# Mutations in a minibinder against a Leptospira DUF4180 domain-containing protein

The target was a DUF4180 domain-containing protein from Leptospira.

Target sequence: MIFEELDSEKGPISFLKEDDYIIQDKDSFFDLIYSASSDTIAVHSSHFPEHFFDLKTGFAGEIFQKITNYQKRFIVLGDYSNIPSKSFKDLIYETNKNGKVIFVETLAEAIRLLK

Starting binder sequence: MFEGLSKKEKKKRYLEFVDVVKESGDPELLEELQATKKEHGRNAEDAIRDFVQFNPGKLSEEIREFLEQ

In silico complex, binder last:
């Protein structure tokens, strides 16, 4: 699995560079986490399937719980300016405030929010 | 539990252990594992050894069985 390893003022970041990798289930998420060198992992939103963004599936909730249990931080870079789902907007607001799972457009903004 | 494992395999094994402790249903025990690991940084072997040593009456049968693998 291909990562770009970056330094930041909030610690090192493993940025996933394998364009066709899809985090389709708990096993593929686990493989991503143990393959990353850093405890902070960054991906593009395109690495998640559509059912991740549908909160009724429970998939996002399972992922967030594992991030907490494994003491990781996670960055999902994407365009969130036109989210139609109120529930996903509310989730982003709370997770960004918490600073452990961050949904933003740029890595620089994500680094400012990391706790 | 780490005998004969590569660095990558040890990392994977530690995350599996976190899942086992989580599934044991004692949230304070999971917090203790997390705190112990934070003190040891990247050394999961030392973290698990200390965690086991400091929590001898708290380990479920499932946790003990995992440690013996």
């Amino acid at each position: 699995m291909i990562f770009e390893e970056l330094d930041s003022e909030k610690g090192p970041i493993s940025f996933l560079k394998e364009d066709d990798y899809i985090i389709q289930d708990k096993d593929s998420f686990f493989d991503l986490i143990y393959s990353a060198s850093s405890d902070t992992i960054a991906v593009h939103s395109s690495h998640f399937p559509e059912h991740f963004f549908d909160l009724k599936t429970g998939f996002a909730g399972e992922i967030f719980q594992k991030i907490t249990n494994y003491q990781k931080r996670f960055i999902v870079l994407g365009d969130y300016s036109n989210i139609p789902s109120k529930s996903f907007k509310d989730l982003i607001y709370e997770t960004n405030k918490n600073g452990k799972v961050i949904f933003v457009e740029t890595l620089a903004e994500a680094i400012r929010l990391l706790k | 539990m780490f005998e004969g494992l590569s660095k990558k395999e040890k990392k994977k094994r530690y995350l599996e252990f976190v899942d086992v402790v989580k599934e044991s249903g004692d949230p304070e025990l999971l917090e203790e594992l997390q705190a112990t690991k934070k003190e040891h940084g990247r050394n999961a072997e030392d973290a698990i050894r200390d965690f086991v040593q400091f929590n001898p009456g708290k380990l479920s049968e499932e946790i003990r069985e995992f440690l013996e693998q």

All structures and binding effects here were predicted by a model, and experiments might show something different.

## Step 1: K11I

K11I, in the binder's first helix, lowered predicted affinity relative to the start. It exchanged a flexible, charged side chain for a branched hydrophobic one. Neither design could be placed reliably on the target, so contacts could not explain the drop.

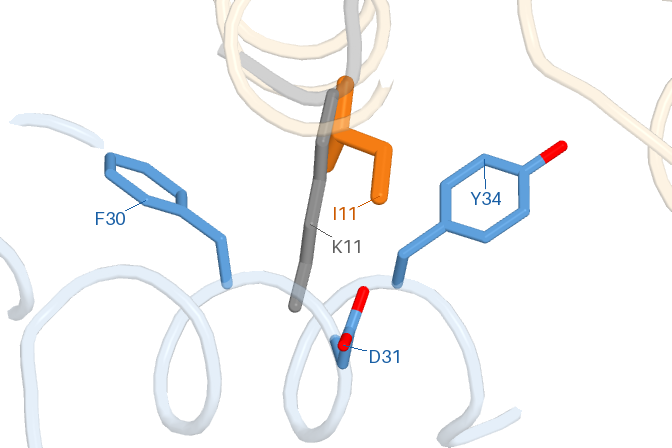
K11I near target Phe30, Asp31 and Tyr34, with the old binder overlaid on the new pose (old side chain gray, new one orange, target residues blue). The close-ups each come from a single predicted structure, whose polar contacts are dashed; some don't hold up in repeat predictions, and the text doesn't count them.

## Step 2: K38E

With K38E, in the second helix, predicted affinity rose sharply. The binder now took a well-defined position, with Glu38 just grazing target Gln71. So light a contact hardly explained the gain, though reversing the charge may have eased repulsion from neighboring target Lys72. This became the running best.

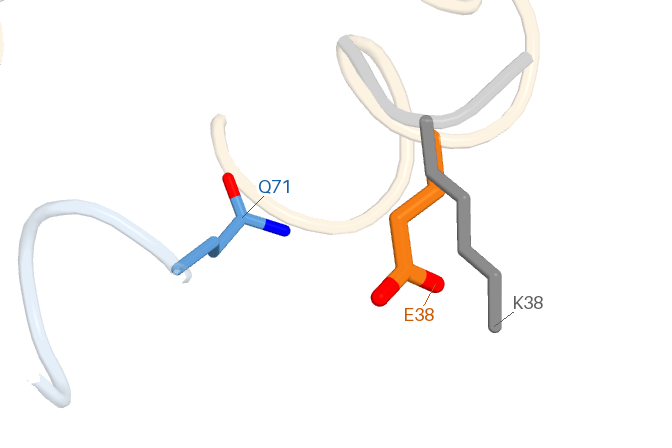
K38E beside target Gln71.

## Step 3: L15F/K22T/L30M

Predicted affinity was far lower for L15F/K22T/L30M. In the running best, binder Leu15 lay against target Phe30, Tyr34 and Tyr70, while binder Lys22 brushed target Gln65 and Asn69, and binder Leu30 just reached that same asparagine. The variant had no dependable placement. Phenylalanine may have crowded the aromatic patch, but the three effects could not be separated.

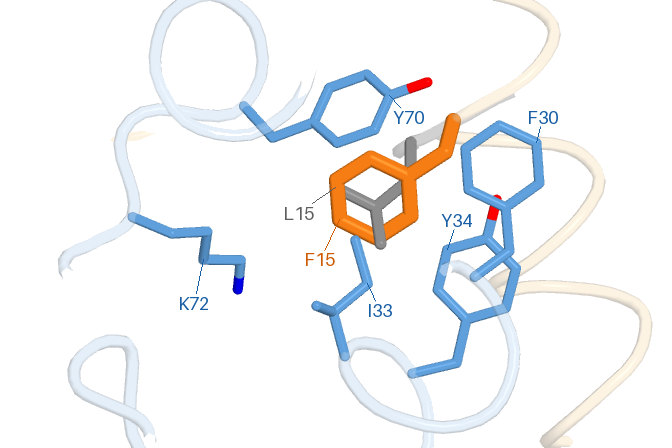
L15F with target Phe30, Ile33, Tyr34, Tyr70 and Lys72.

## Step 4: K12E

K12E made predicted affinity fall steeply. Lys12, on the binder's first helix, had rested against target Phe30 and Tyr34, and with glutamate the docking became uncertain. Target Asp27 and Asp31 adjoined those rings, which probably made a negative charge unwelcome.

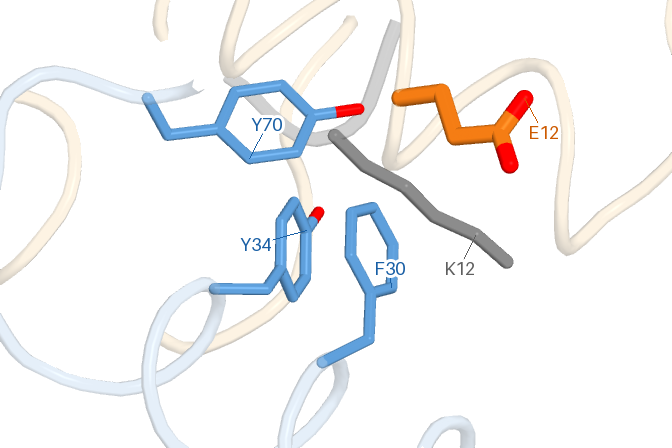
K12E with target Phe30, Tyr34 and Tyr70.

## Step 5: L30N

L30N, in the second helix, gave a much lower predicted affinity. Binder Leu30 had only skimmed target Asn69, yet the variant lost its defined binding mode. Asparagine is polar and a poor helix former, so the cost may have arisen within the binder itself.

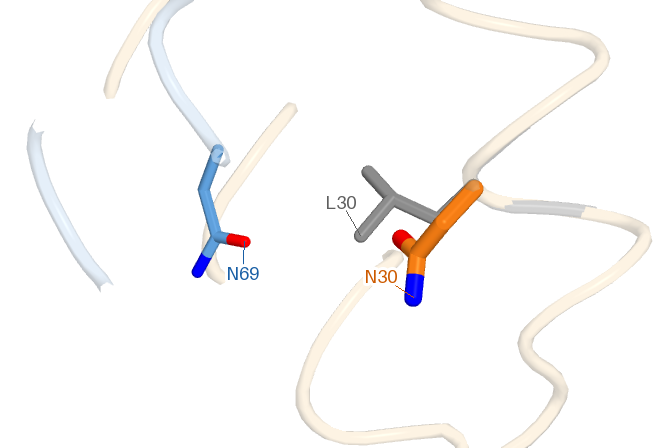
L30N near target Asn69, with the variant superposed on the earlier pose.

## Step 6: D19L

Predicted affinity fell a long way with D19L. Asp19, in the binder's first helix, had formed a salt bridge to target Lys66 and both hydrogen-bonded to and leaned on target Tyr70. Leu19 met target Tyr70 and Gln71 in a different pose. Leucine can make neither polar interaction, which suggested that they helped to orient the binder.

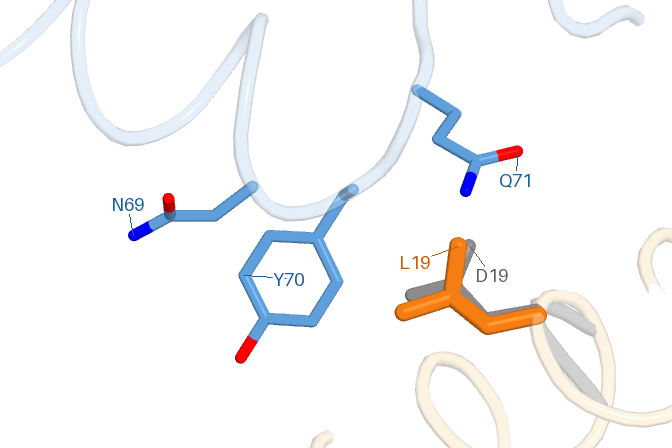
D19L with target Asn69, Tyr70 and Gln71, the old binder overlaid on the new pose.

## Step 7: K12I

K12I was far inferior by the score. Where binder Lys12 had lain along target Phe30 and Tyr34, isoleucine left no trustworthy arrangement. Hydrophobicity alone was apparently insufficient, and the site may have needed length, positive charge or both.

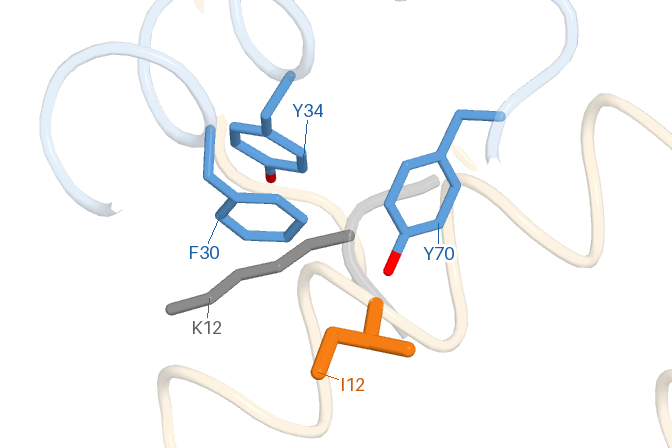
K12I with target Phe30, Tyr34 and Tyr70.

## Step 8: K12R/L30F/K37Y

K12R/L30F/K37Y raised predicted affinity. Binder Arg12 stayed against target Phe30 and formed salt bridges to target Asp27 and Asp31, a natural fit for its broad guanidinium group. The binder's new Phe30 pressed on target Asn69 more fully than leucine had. Binder Tyr37 made no lasting contact, whereas Lys37 had grazed target Gln71.

The pose also shifted. Binder Lys8 and Lys11 reached target Phe30, and Lys8 paired with target Asp31. Binder Leu15 left target Tyr34, and binder Lys11 and Gln34 lost hydrogen bonds to the backbone of target Ala36 and Thr68, respectively. This step could not apportion the credit, and all three mutations joined K38E in the running best.

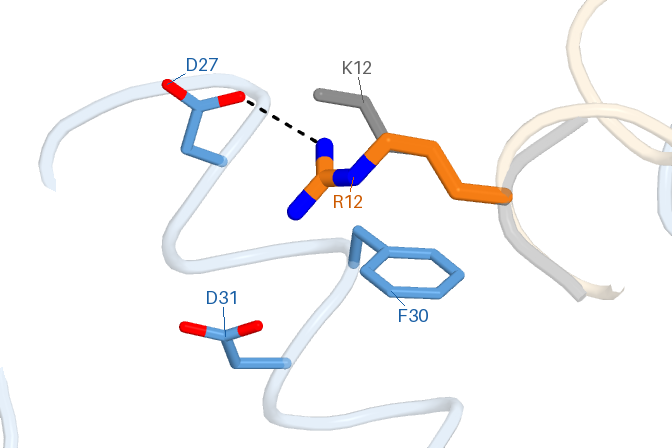
K12R with target Asp27, Phe30 and Asp31, the old binder overlaid on the new pose.

## Step 9: K7R

With K7R, in the first helix, predicted affinity was lower. Binder Lys7 had just reached target Tyr34, while arginine found no steady partner. The binder moved, pulling its Lys8 and Lys11 off target Phe30 and breaking the bridge from Lys8 to target Asp31. Binder Arg12 gained target Tyr34, and Lys11 regained its backbone partner but approached target Lys72, a possible source of repulsion.

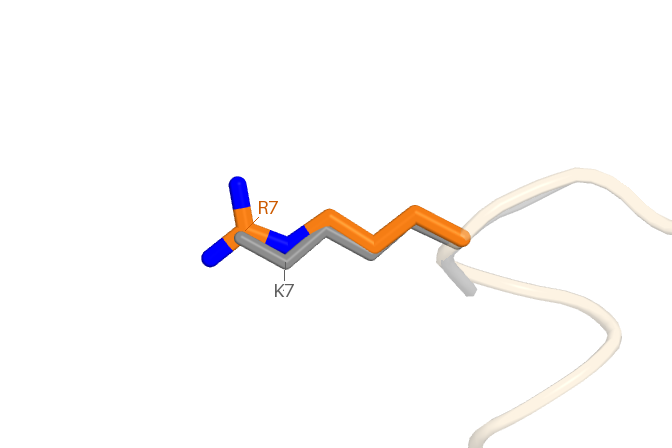
K7R, with the old binder overlaid on the new pose and no target residue near enough to draw.

## Step 10: R42K

R42K, in a binder loop, proved inferior by the score. Arg42 had paired with target Asp39 while sitting near the like-charged target Lys72. Lysine kept the salt bridge and added a hydrogen bond to the backbone of target Gln71, so local contacts did not explain the decline. Farther away, binder Arg12 lost its bridge to target Asp31, which may have mattered.

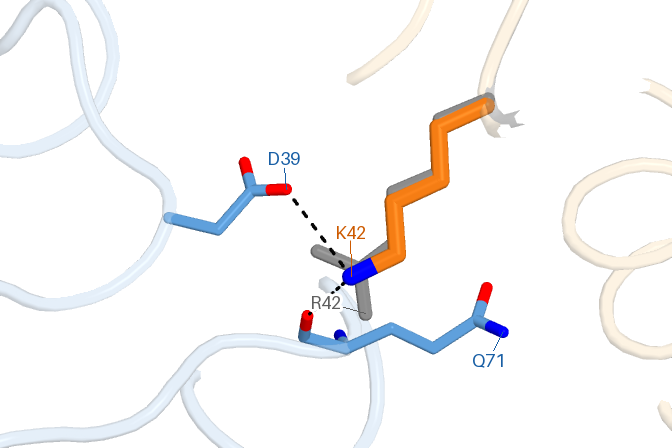
R42K with target Asp39 and Gln71, the old binder overlaid on the new pose.

## Step 11: F30L

Predicted affinity fell when F30L restored the binder's original leucine. Contact with target Asn69 became marginal, binder Arg12 lost its bridge to target Asp31, and binder Lys11 neared target Lys72. This reversal isolated a benefit of phenylalanine, whose larger ring plausibly helped to seat the second helix.

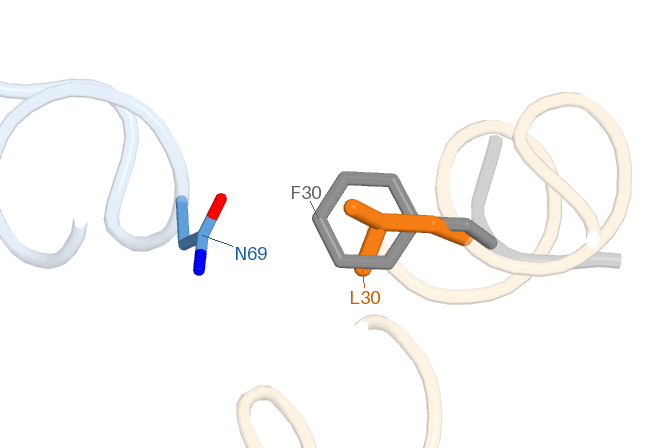
F30L beside target Asn69.

## Step 12: R42I

R42I sent predicted affinity far lower. Isoleucine could not replace the salt bridge from binder Arg42 to target Asp39, and no convincing complex emerged. Together with the milder cost of lysine, this pointed to a need for positive charge here.

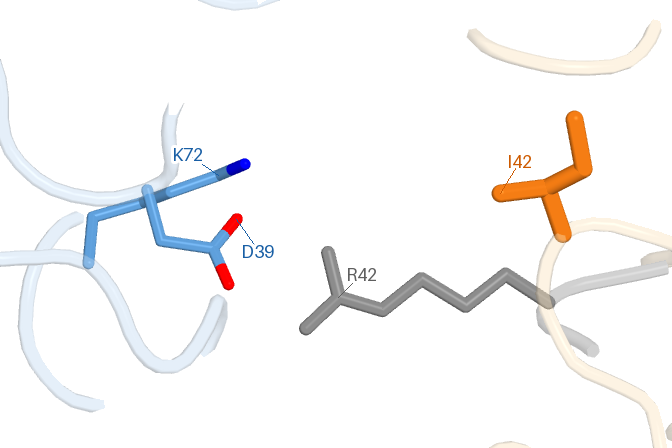
R42I near target Asp39 and Lys72, with the variant superposed on the earlier pose.

## Step 13: R12W/V18L/D19Y

By the score, R12W/V18L/D19Y was greatly inferior. It removed the binder charges that had paired with target Asp27, Asp31 and Lys66, and enlarged binder Val18, which had nestled against target Asn69 and Tyr70. The docking became unreliable. Lost salt bridges were a likely cause, although no single mutation could be blamed.

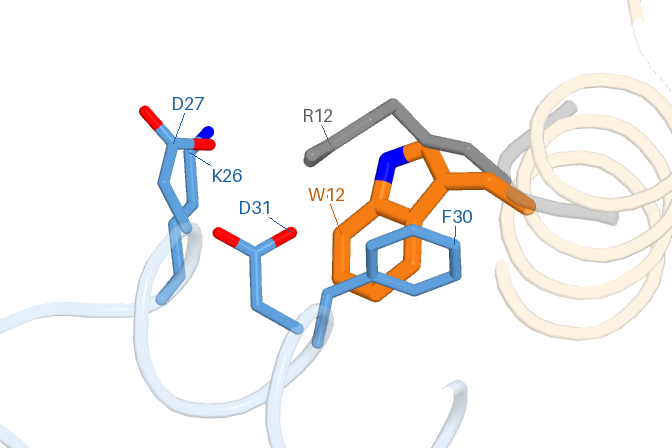
R12W near target Lys26, Asp27, Phe30 and Asp31, with the variant superposed on the earlier pose.

## Step 14: R12K/L15Y/V18Y

A large fall in predicted affinity followed R12K/L15Y/V18Y. Binder Arg12 had bridged to the target's aspartates, and binder Leu15 and Val18 had both sat against target Tyr70. The variant had no clear placement. Lys12 had supported a defined pose earlier, so crowding by the tyrosines seemed likelier to be responsible, though neither was tested alone.

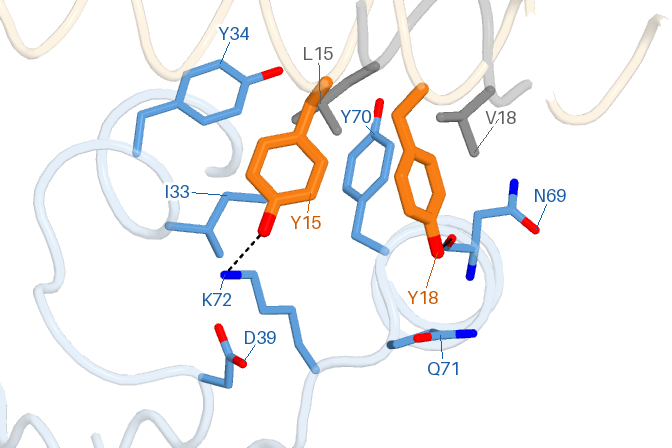
L15Y and V18Y with target residues including Tyr34, Asn69 and Tyr70.

## Step 15: D19F

D19F left predicted affinity much lower. Phenylalanine could not reproduce binder Asp19's polar links to target Lys66 and Tyr70, and the binder's position became indeterminate. Any ring stacking with that tyrosine apparently failed to compensate.

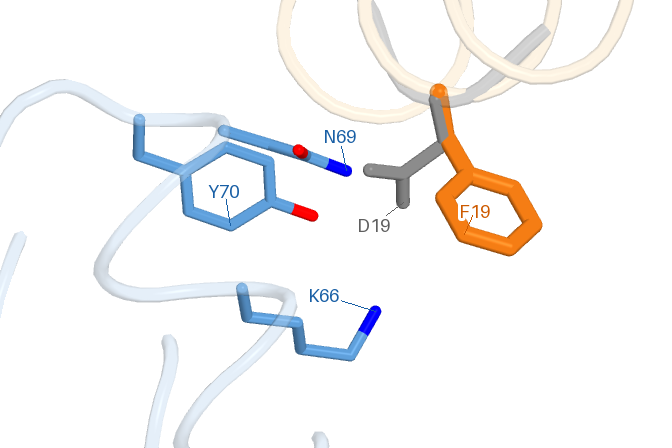
D19F near target Lys66, Asn69 and Tyr70, with the variant superposed on the earlier pose.

## Step 16: D19W

For D19W, predicted affinity fell heavily. No credible binding mode remained. Like the other replacements for binder Asp19, tryptophan lacked a carboxylate to engage target Lys66 and Tyr70, probably their shared shortcoming.

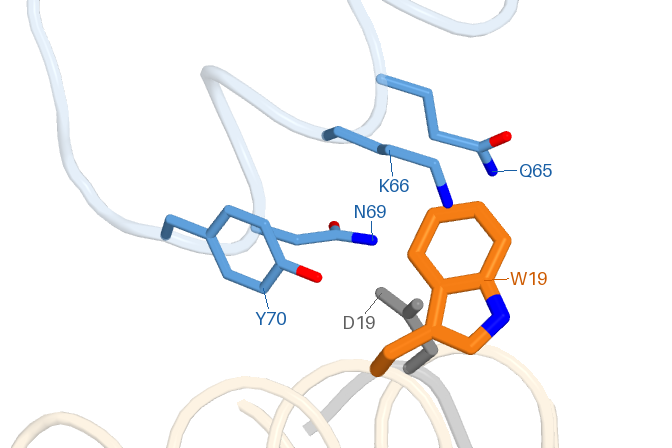
D19W with target Gln65, Lys66, Asn69 and Tyr70.

## Step 17: K22E

Predicted affinity was higher with K22E, in the first helix. Binder Lys22 had rested on target Asn69, which glutamate only brushed, so direct contact did not explain the gain. A negative charge may have better suited the neighborhood of target Lys66.

As the pose shifted, binder Lys8 traded target Phe30 and Asp31 for Ser35, binder Lys11 left target Phe30 to hydrogen-bond with the backbone of target Ala36, and binder Arg12 gained contact with target Tyr34. The mutation was kept.

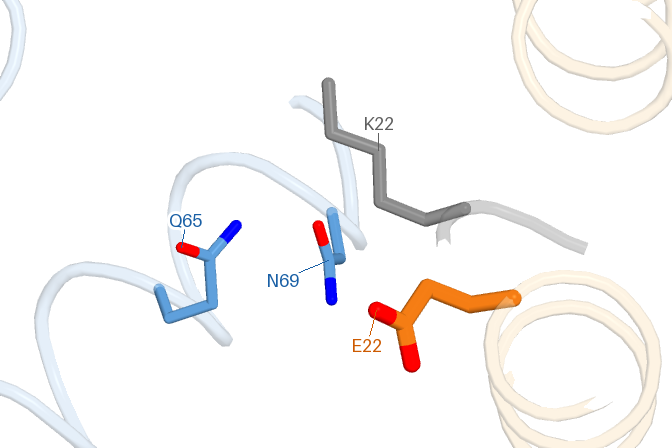
K22E with target Gln65 and Asn69.

## The design carrying K12R/K22E/L30F/K37Y/K38E

The overall best design had a far higher predicted affinity than the start, and a confidently modelled interface.

Final sequence: MFEGLSKKEKKRRYLEFVDVVEESGDPELFEELQATYEEHGRNAEDAIRDFVQFNPGKLSEEIREFLEQ

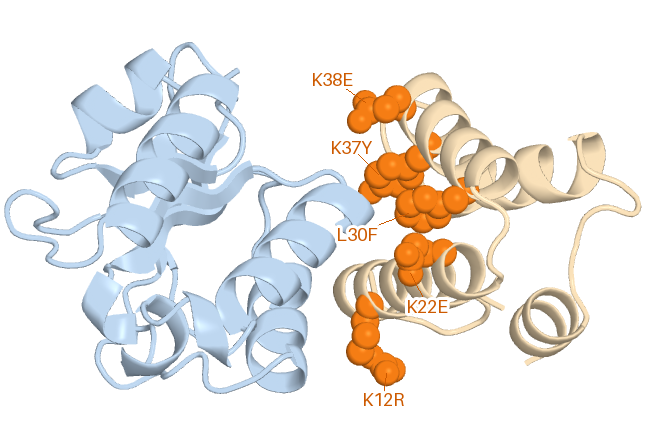
The final complex, with the target pale blue, the binder pale orange and side chains that differ from the start as orange spheres.

On the binder's first helix, the predictions favored modest aliphatic side chains flanked by charges. Binder Leu15 covered target Phe30, Tyr34 and Tyr70, and binder Val18 met target Asn69 and Tyr70. On one side, binder Asp19 engaged target Lys66 and Tyr70, with glutamate preferred over lysine at binder position 22. On the other, binder position 12 called for a long, positive side chain across the target's rings, while binder Lys8 and Lys11 contacted the target from Tyr34 to Ala36.

On the second helix and the following loop, they favored binder Phe30 against target Asn69, binder Glu38 hydrogen-bonded to target Gln71, and binder Arg42 paired with target Asp39. Binder Gln34, never varied, added hydrogen bonds to the backbone of target Thr68 and Asn69.

The predictions argued against hydrophobic or aromatic replacements for binder Asp19, glutamate or isoleucine at 12, asparagine at 30, lysine at 38 and loss of the charge at 42. Larger residues at 15 and 18 were also suspect, though tested only in combinations. Even the conservative swaps K7R and R42K lowered predicted affinity, so side-chain shape appeared to matter alongside charge.